A nanobody against an HPt domain-containing protein

The target was an HPt domain-containing protein from Paracoccaceae, possibly a single domain of it. Every structure and binding effect described here was computed rather than measured.

Target sequence: MINWTRVDELRCEVGEEAFAEVLELFLEEVDEVIGRLDPGRAPADLAADLHFVRGSALNLGFRDFCRRCQDVEHQLAEREDIDLAPLLAAYASAKAELLAKAWIRRDVA

Starting nanobody, numbered sequentially along the chain: QVQLQESGGGLVQAGGSLRLSCAASGSVSSLANMTWYRQAPGKQREWVATMFPYFRPDYASSVEGRFTLSRDNAKNTVYLQMNSLKPEDTAVYYCNLRRRGAQYWGQGTQVTVSS

The nanobody lay against the target's helices. In CDR2, binder F52, P53, Y54 and F55 covered a largely hydrophobic patch including target L10, V14, V22, L25 and F26. The CDR3 arginines faced acidic residues, while framework Y37, R45 and W47 met target A48, D45 and H51, respectively. Each step modified the best design so far, the incumbent. Substitutions always refer to the binder.

1. F55S/R98Y. F55 had packed on target L10, V22, F26, S56, N59 and L60. R98 had paired with target D49 and touched target F52, close to the like-charged R36. The variant underperformed badly in silico and had no reliable pose. Losing both a large hydrophobe and a salt bridge may explain this.

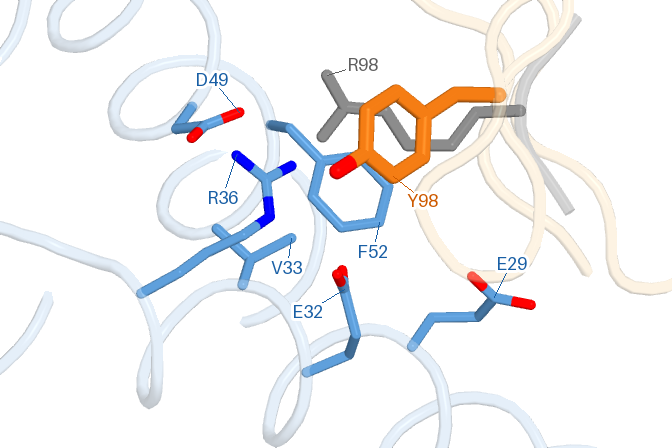
R98Y overlaid on the earlier pose near target R36, D49 and F52, with the old side chain gray, the new one orange and target residues blue. Dashes in these pictures mark polar contacts in a single prediction; the text goes by what most predictions agree on, which may be fewer bonds.

2. Y54R/F55P. These CDR2 neighbours had shared target V22, with Y54 also touching V14. The pair was far inferior by the score, and its placement was uncertain. Arginine probably suited the nonpolar patch poorly, and proline may have distorted the loop.

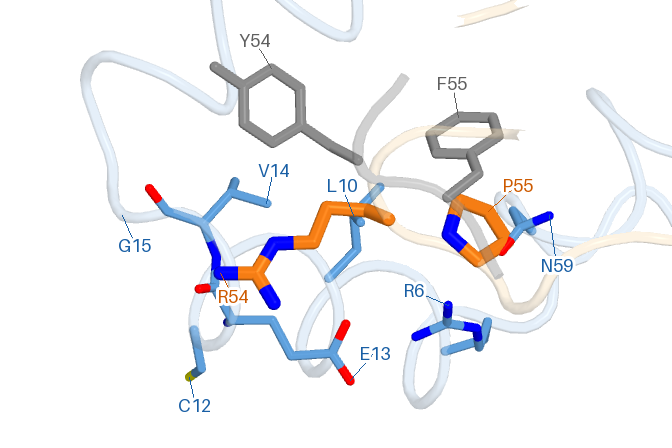
Y54R/F55P overlaid on the earlier pose near target L10, E13, V14 and N59.

3. L31F/R99Q. L31 in CDR1 had rested on target E21 and L25, and R99 had formed salt bridges with target E28 and E29. The variant came out behind in the prediction, without a dependable pose. The ring may have been too bulky, or the lost charge may have mattered.

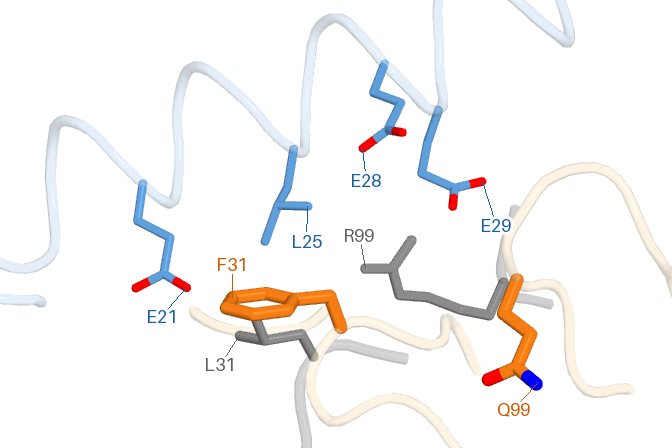
L31F/R99Q with target E21, L25, E28 and E29.

4. R56L/G101D. R56 had paired with target E13 and made a backbone hydrogen bond to N59, though it lay near target R6. G101 had only grazed target E29 and E32. The substitutions were expected to reduce affinity, and no pose was trustworthy. They removed a salt-bridging residue and added an acid near glutamates, both plausible costs.

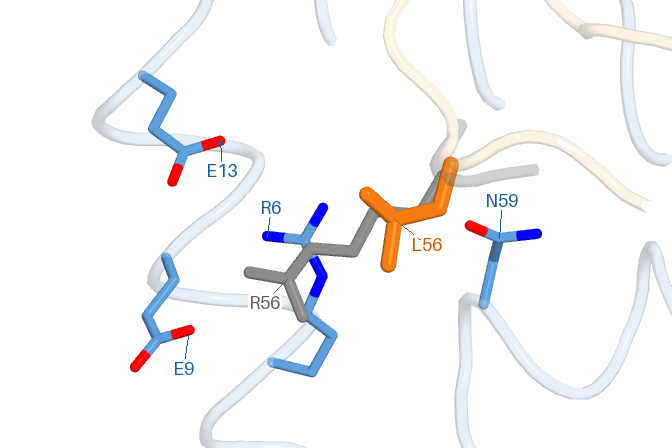
R56L with target R6, E13 and N59.

5. D58N/R98Y. D58 in CDR2 had paired with target R54 and lain against G55, while R98 had paired with target D49. The modelled interface deteriorated, leaving the pose unresolved. Both variants carrying R98Y had now fallen behind, which cast suspicion on it without isolating it.

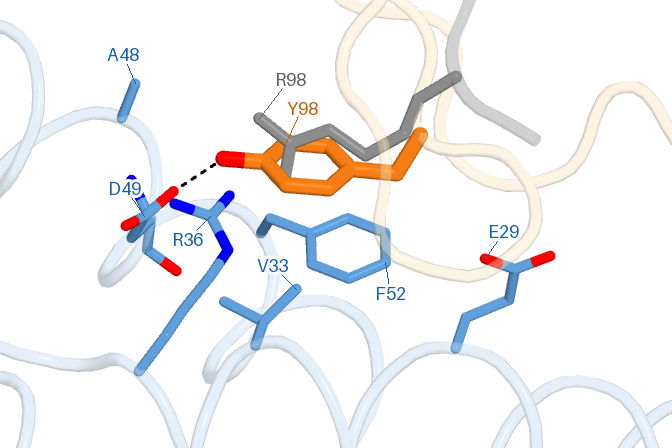
R98Y with target E29, R36, D49 and F52.

6. M34L/P53A. M34 in CDR1 had made no lasting target contact, whereas P53 had packed on target L25. The variant was inferior by the score and could not be placed reliably. Alanine may have loosened CDR2, or leucine may have disturbed the nanobody's own packing.

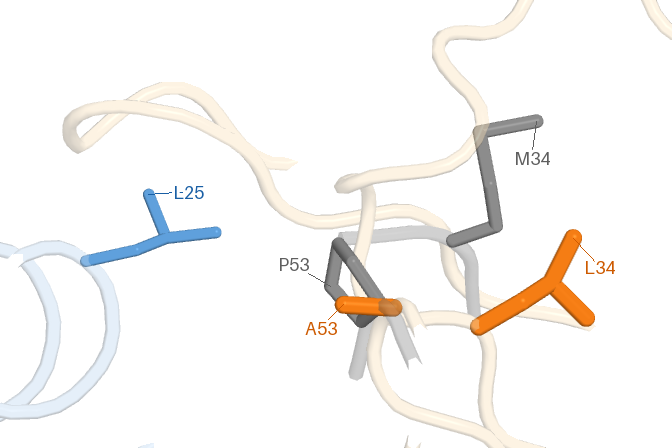
M34L/P53A with target L25.

7. F55L/D58N. F55 had filled the patch around target L10 and F26, and D58 had paired with target R54. The variant outperformed the start by a wide margin in silico and became the incumbent. The pose shifted, with L55 packing on target L10, V22 and N59. N58 stayed against target G55 and hydrogen-bonded to S56 and the backbone of target F52. Binder Y59 gained a backbone hydrogen bond to target H51, and R98 left target R36 and paired with E29. The smaller hydrophobe and neutral amide may together have allowed better seating, since D58N had not helped alongside R98Y.

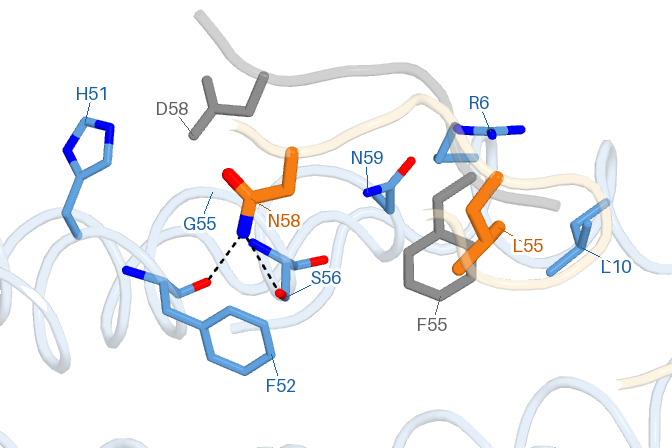
F55L/D58N with target L10, F52, G55, S56 and N59.

8. T35S/N58K. T35 had no persistent target contact, while N58 had hydrogen-bonded to target F52 and S56. The prediction put the variant far behind, with no credible pose. A long, charged lysine probably could not reproduce the amide's bonds so close to the helix.

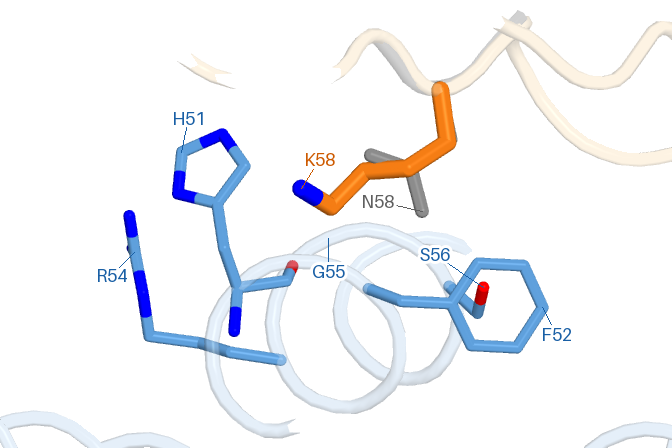
N58K overlaid on the earlier pose near target F52, R54, G55 and S56.

9. L31I/Q103R. L31 had touched target E21, and Q103 in CDR3 had no stable contact. The modelled interface improved, and both substitutions entered the incumbent. I31 packed on target A18, E21 and V22, and R103 formed salt bridges with target E29 and E32. Binder Y54 also gained a backbone hydrogen bond to target R6, although P53 left target L25. Broader packing and better charge pairing could each have contributed.

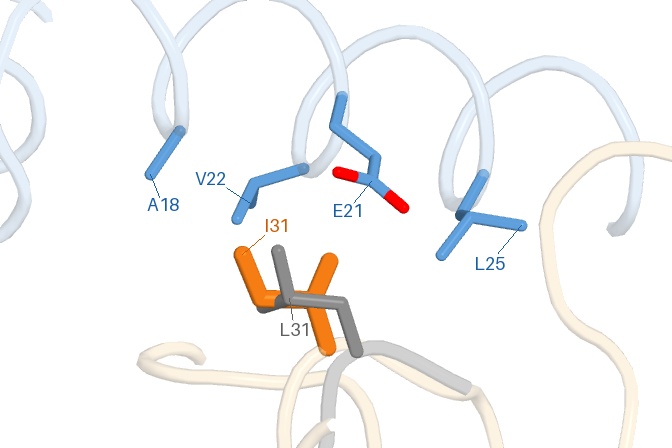
L31I with target A18, E21, V22 and L25.

10. N33M/L55I. N33 in CDR1 had packed on target L25 and hydrogen-bonded to its backbone and to E29. L55 had touched target L10, F26 and N59. A large drop in affinity was predicted. M33 kept touching L25 and E29 but lost the hydrogen bonds, and I55 retained only N59. Hydrophobicity alone seemed insufficient, with polarity perhaps mattering at 33 and shape at 55.

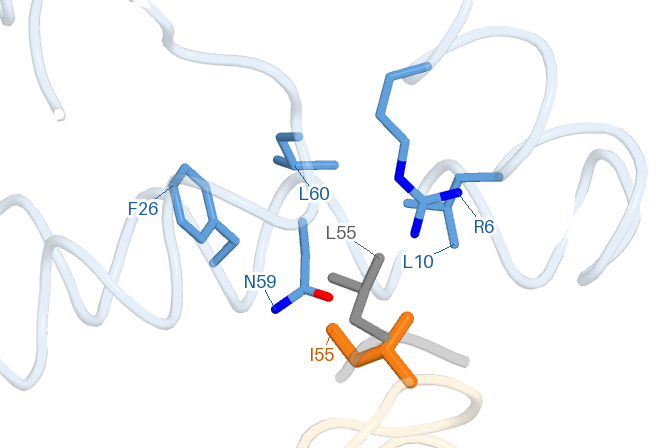
L55I with target L10, F26, N59 and L60.

11. I31T/F52L. I31 had covered target A18, E21 and V22, and binder F52 had lain on target F26, E29 and S56. This pair underperformed heavily in silico. T31 hydrogen-bonded to E21 but lost A18 and V22, L52 lost S56, and binder N33 came away from target L25. The new bond apparently did not repay the lost packing.

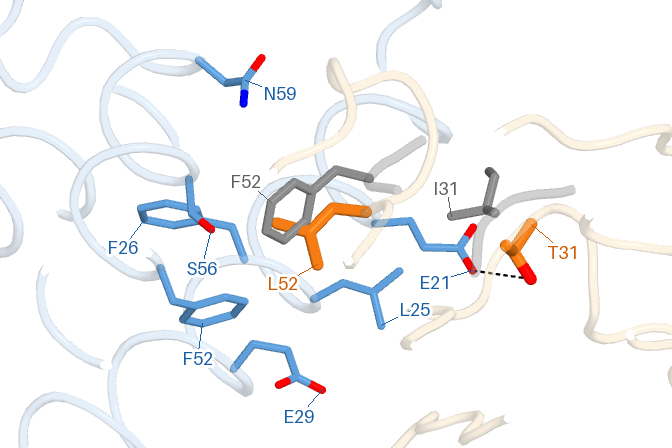
I31T/F52L with target E21, F26, E29 and S56.

12. L55N/Y59H. L55 had sat against target L10, F26 and N59, and binder Y59 had made a backbone hydrogen bond to target H51. The variant was much inferior by the score and lacked a reliable pose. As with serine earlier, a polar residue at 55 probably matched the hydrophobic patch poorly.

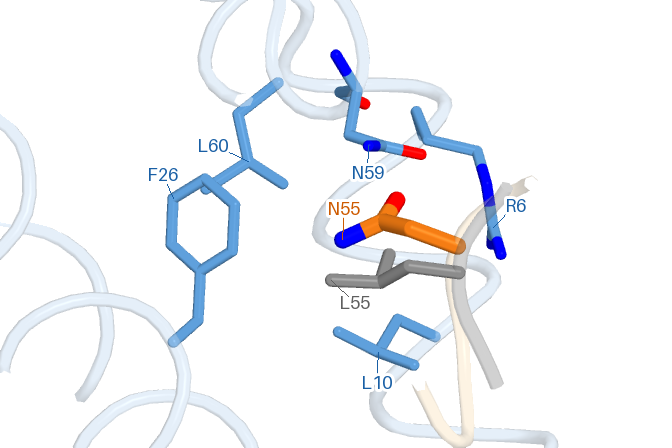
L55N overlaid on the earlier pose near target L10, F26 and N59.

13. I31L/N58Q. I31 had reached target A18, E21 and V22, and N58 had bonded to target F52 and S56. The variant finished far behind in the prediction, its pose uncertain. Leucine at 31 had been tolerated in earlier incumbents, so glutamine's extra length was the likelier problem.

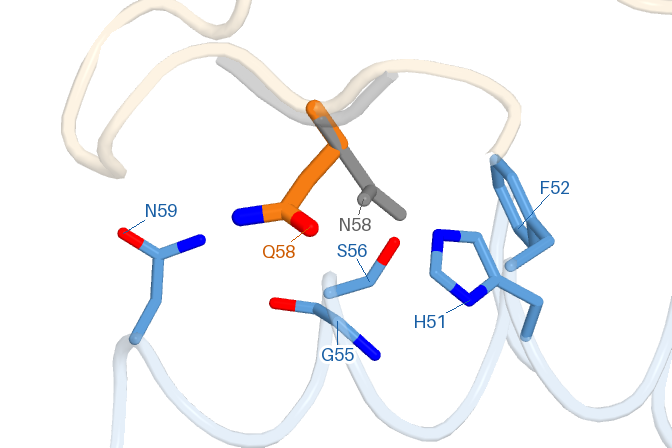
N58Q overlaid on the earlier pose near target F52, G55 and S56.

14. R98Q/R103Q. Both arginines had paired with target E29 and E32, and R98 had also engaged target E28 and L25. The modelled interface deteriorated sharply. Q98 made only a hydrogen bond to E28, and Q103 had no lasting contact. Although binder R99 picked up target E21, neutral amides seemed poor substitutes opposite this acidic cluster.

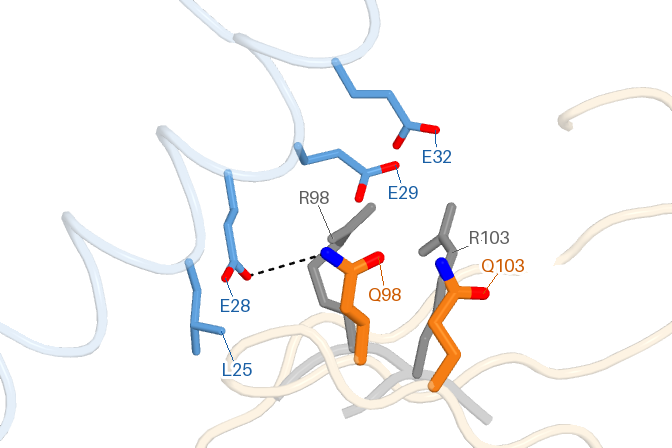
R98Q/R103Q with target L25, E28, E29 and E32.

15. T35H/T50H. T35 had only brushed target E29, and T50 in CDR2 had grazed target F52. The substitutions were expected to reduce affinity greatly. H35 hydrogen-bonded to E29 and H50 packed on target F52, but binder I31 lost target E21 and V22, and N33 lost its bond to target L25. The larger rings may have pushed CDR1 out of place.

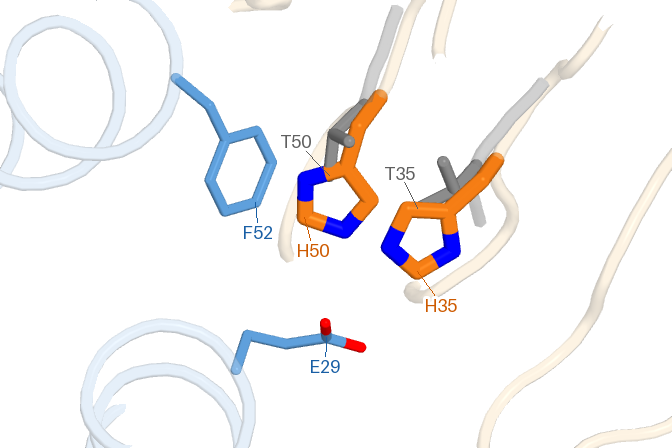
T35H/T50H with target E29 and F52.

16. N33F/Y59L. N33 had hydrogen-bonded to target L25 and E29, and Y59 had bonded through the backbone to target H51. The variant strongly underperformed in silico. L59 kept the backbone bond, while F33 packed on L25, F26 and E29 without hydrogen bonding. As with methionine, losing the polar contacts at 33 was a plausible cause.

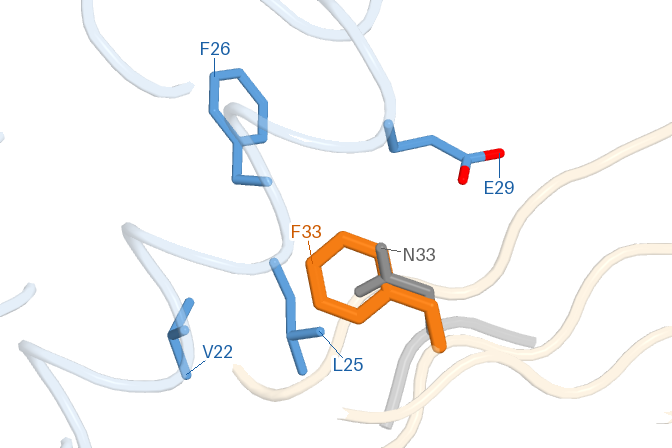
N33F with target V22, L25, F26 and E29.

The best design came from step 9 and carried L31I/F55L/D58N/Q103R. It was far superior to the start by the score, and its interface was predicted with confidence.

Final sequence: QVQLQESGGGLVQAGGSLRLSCAASGSVSSIANMTWYRQAPGKQREWVATMFPYLRPNYASSVEGRFTLSRDNAKNTVYLQMNSLKPEDTAVYYCNLRRRGARYWGQGTQVTVSS

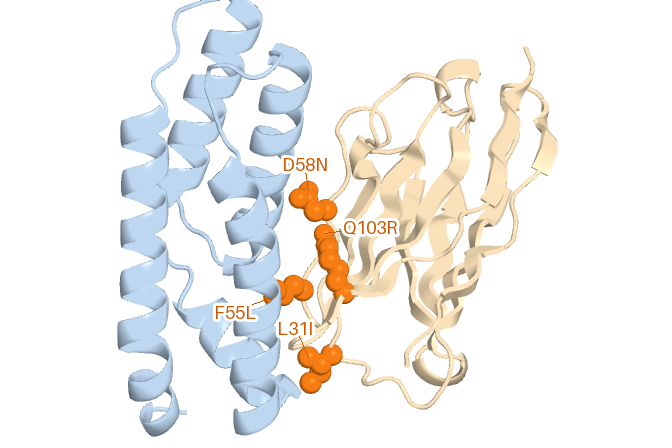
The final complex, with the target pale blue, the binder pale orange and side chains differing from the start as orange spheres.

Substitutions always came in pairs, so single-position preferences remained inferences. The predictions favored well-fitted hydrophobes on the nonpolar patch: binder I31 against target A18 and V22, binder F52 against target F26, Y54 against target L10, V14 and V22, and L55 against target L10 and F26. They favored short amides beside the helices, with N33 bonding to target L25 and E29, and N58 to target F52 and S56. In CDR3 they favored arginines, with R98 and R103 facing the target's E28, E29 and E32 cluster and R100 meeting E24. Binder W47, Y59 and S61 around target H51 completed the site. The predictions argued against polar residues, proline or isoleucine at 55, hydrophobes at 33, longer side chains at 58, added bulk at 35 and 50, and loss of positive charge in CDR3.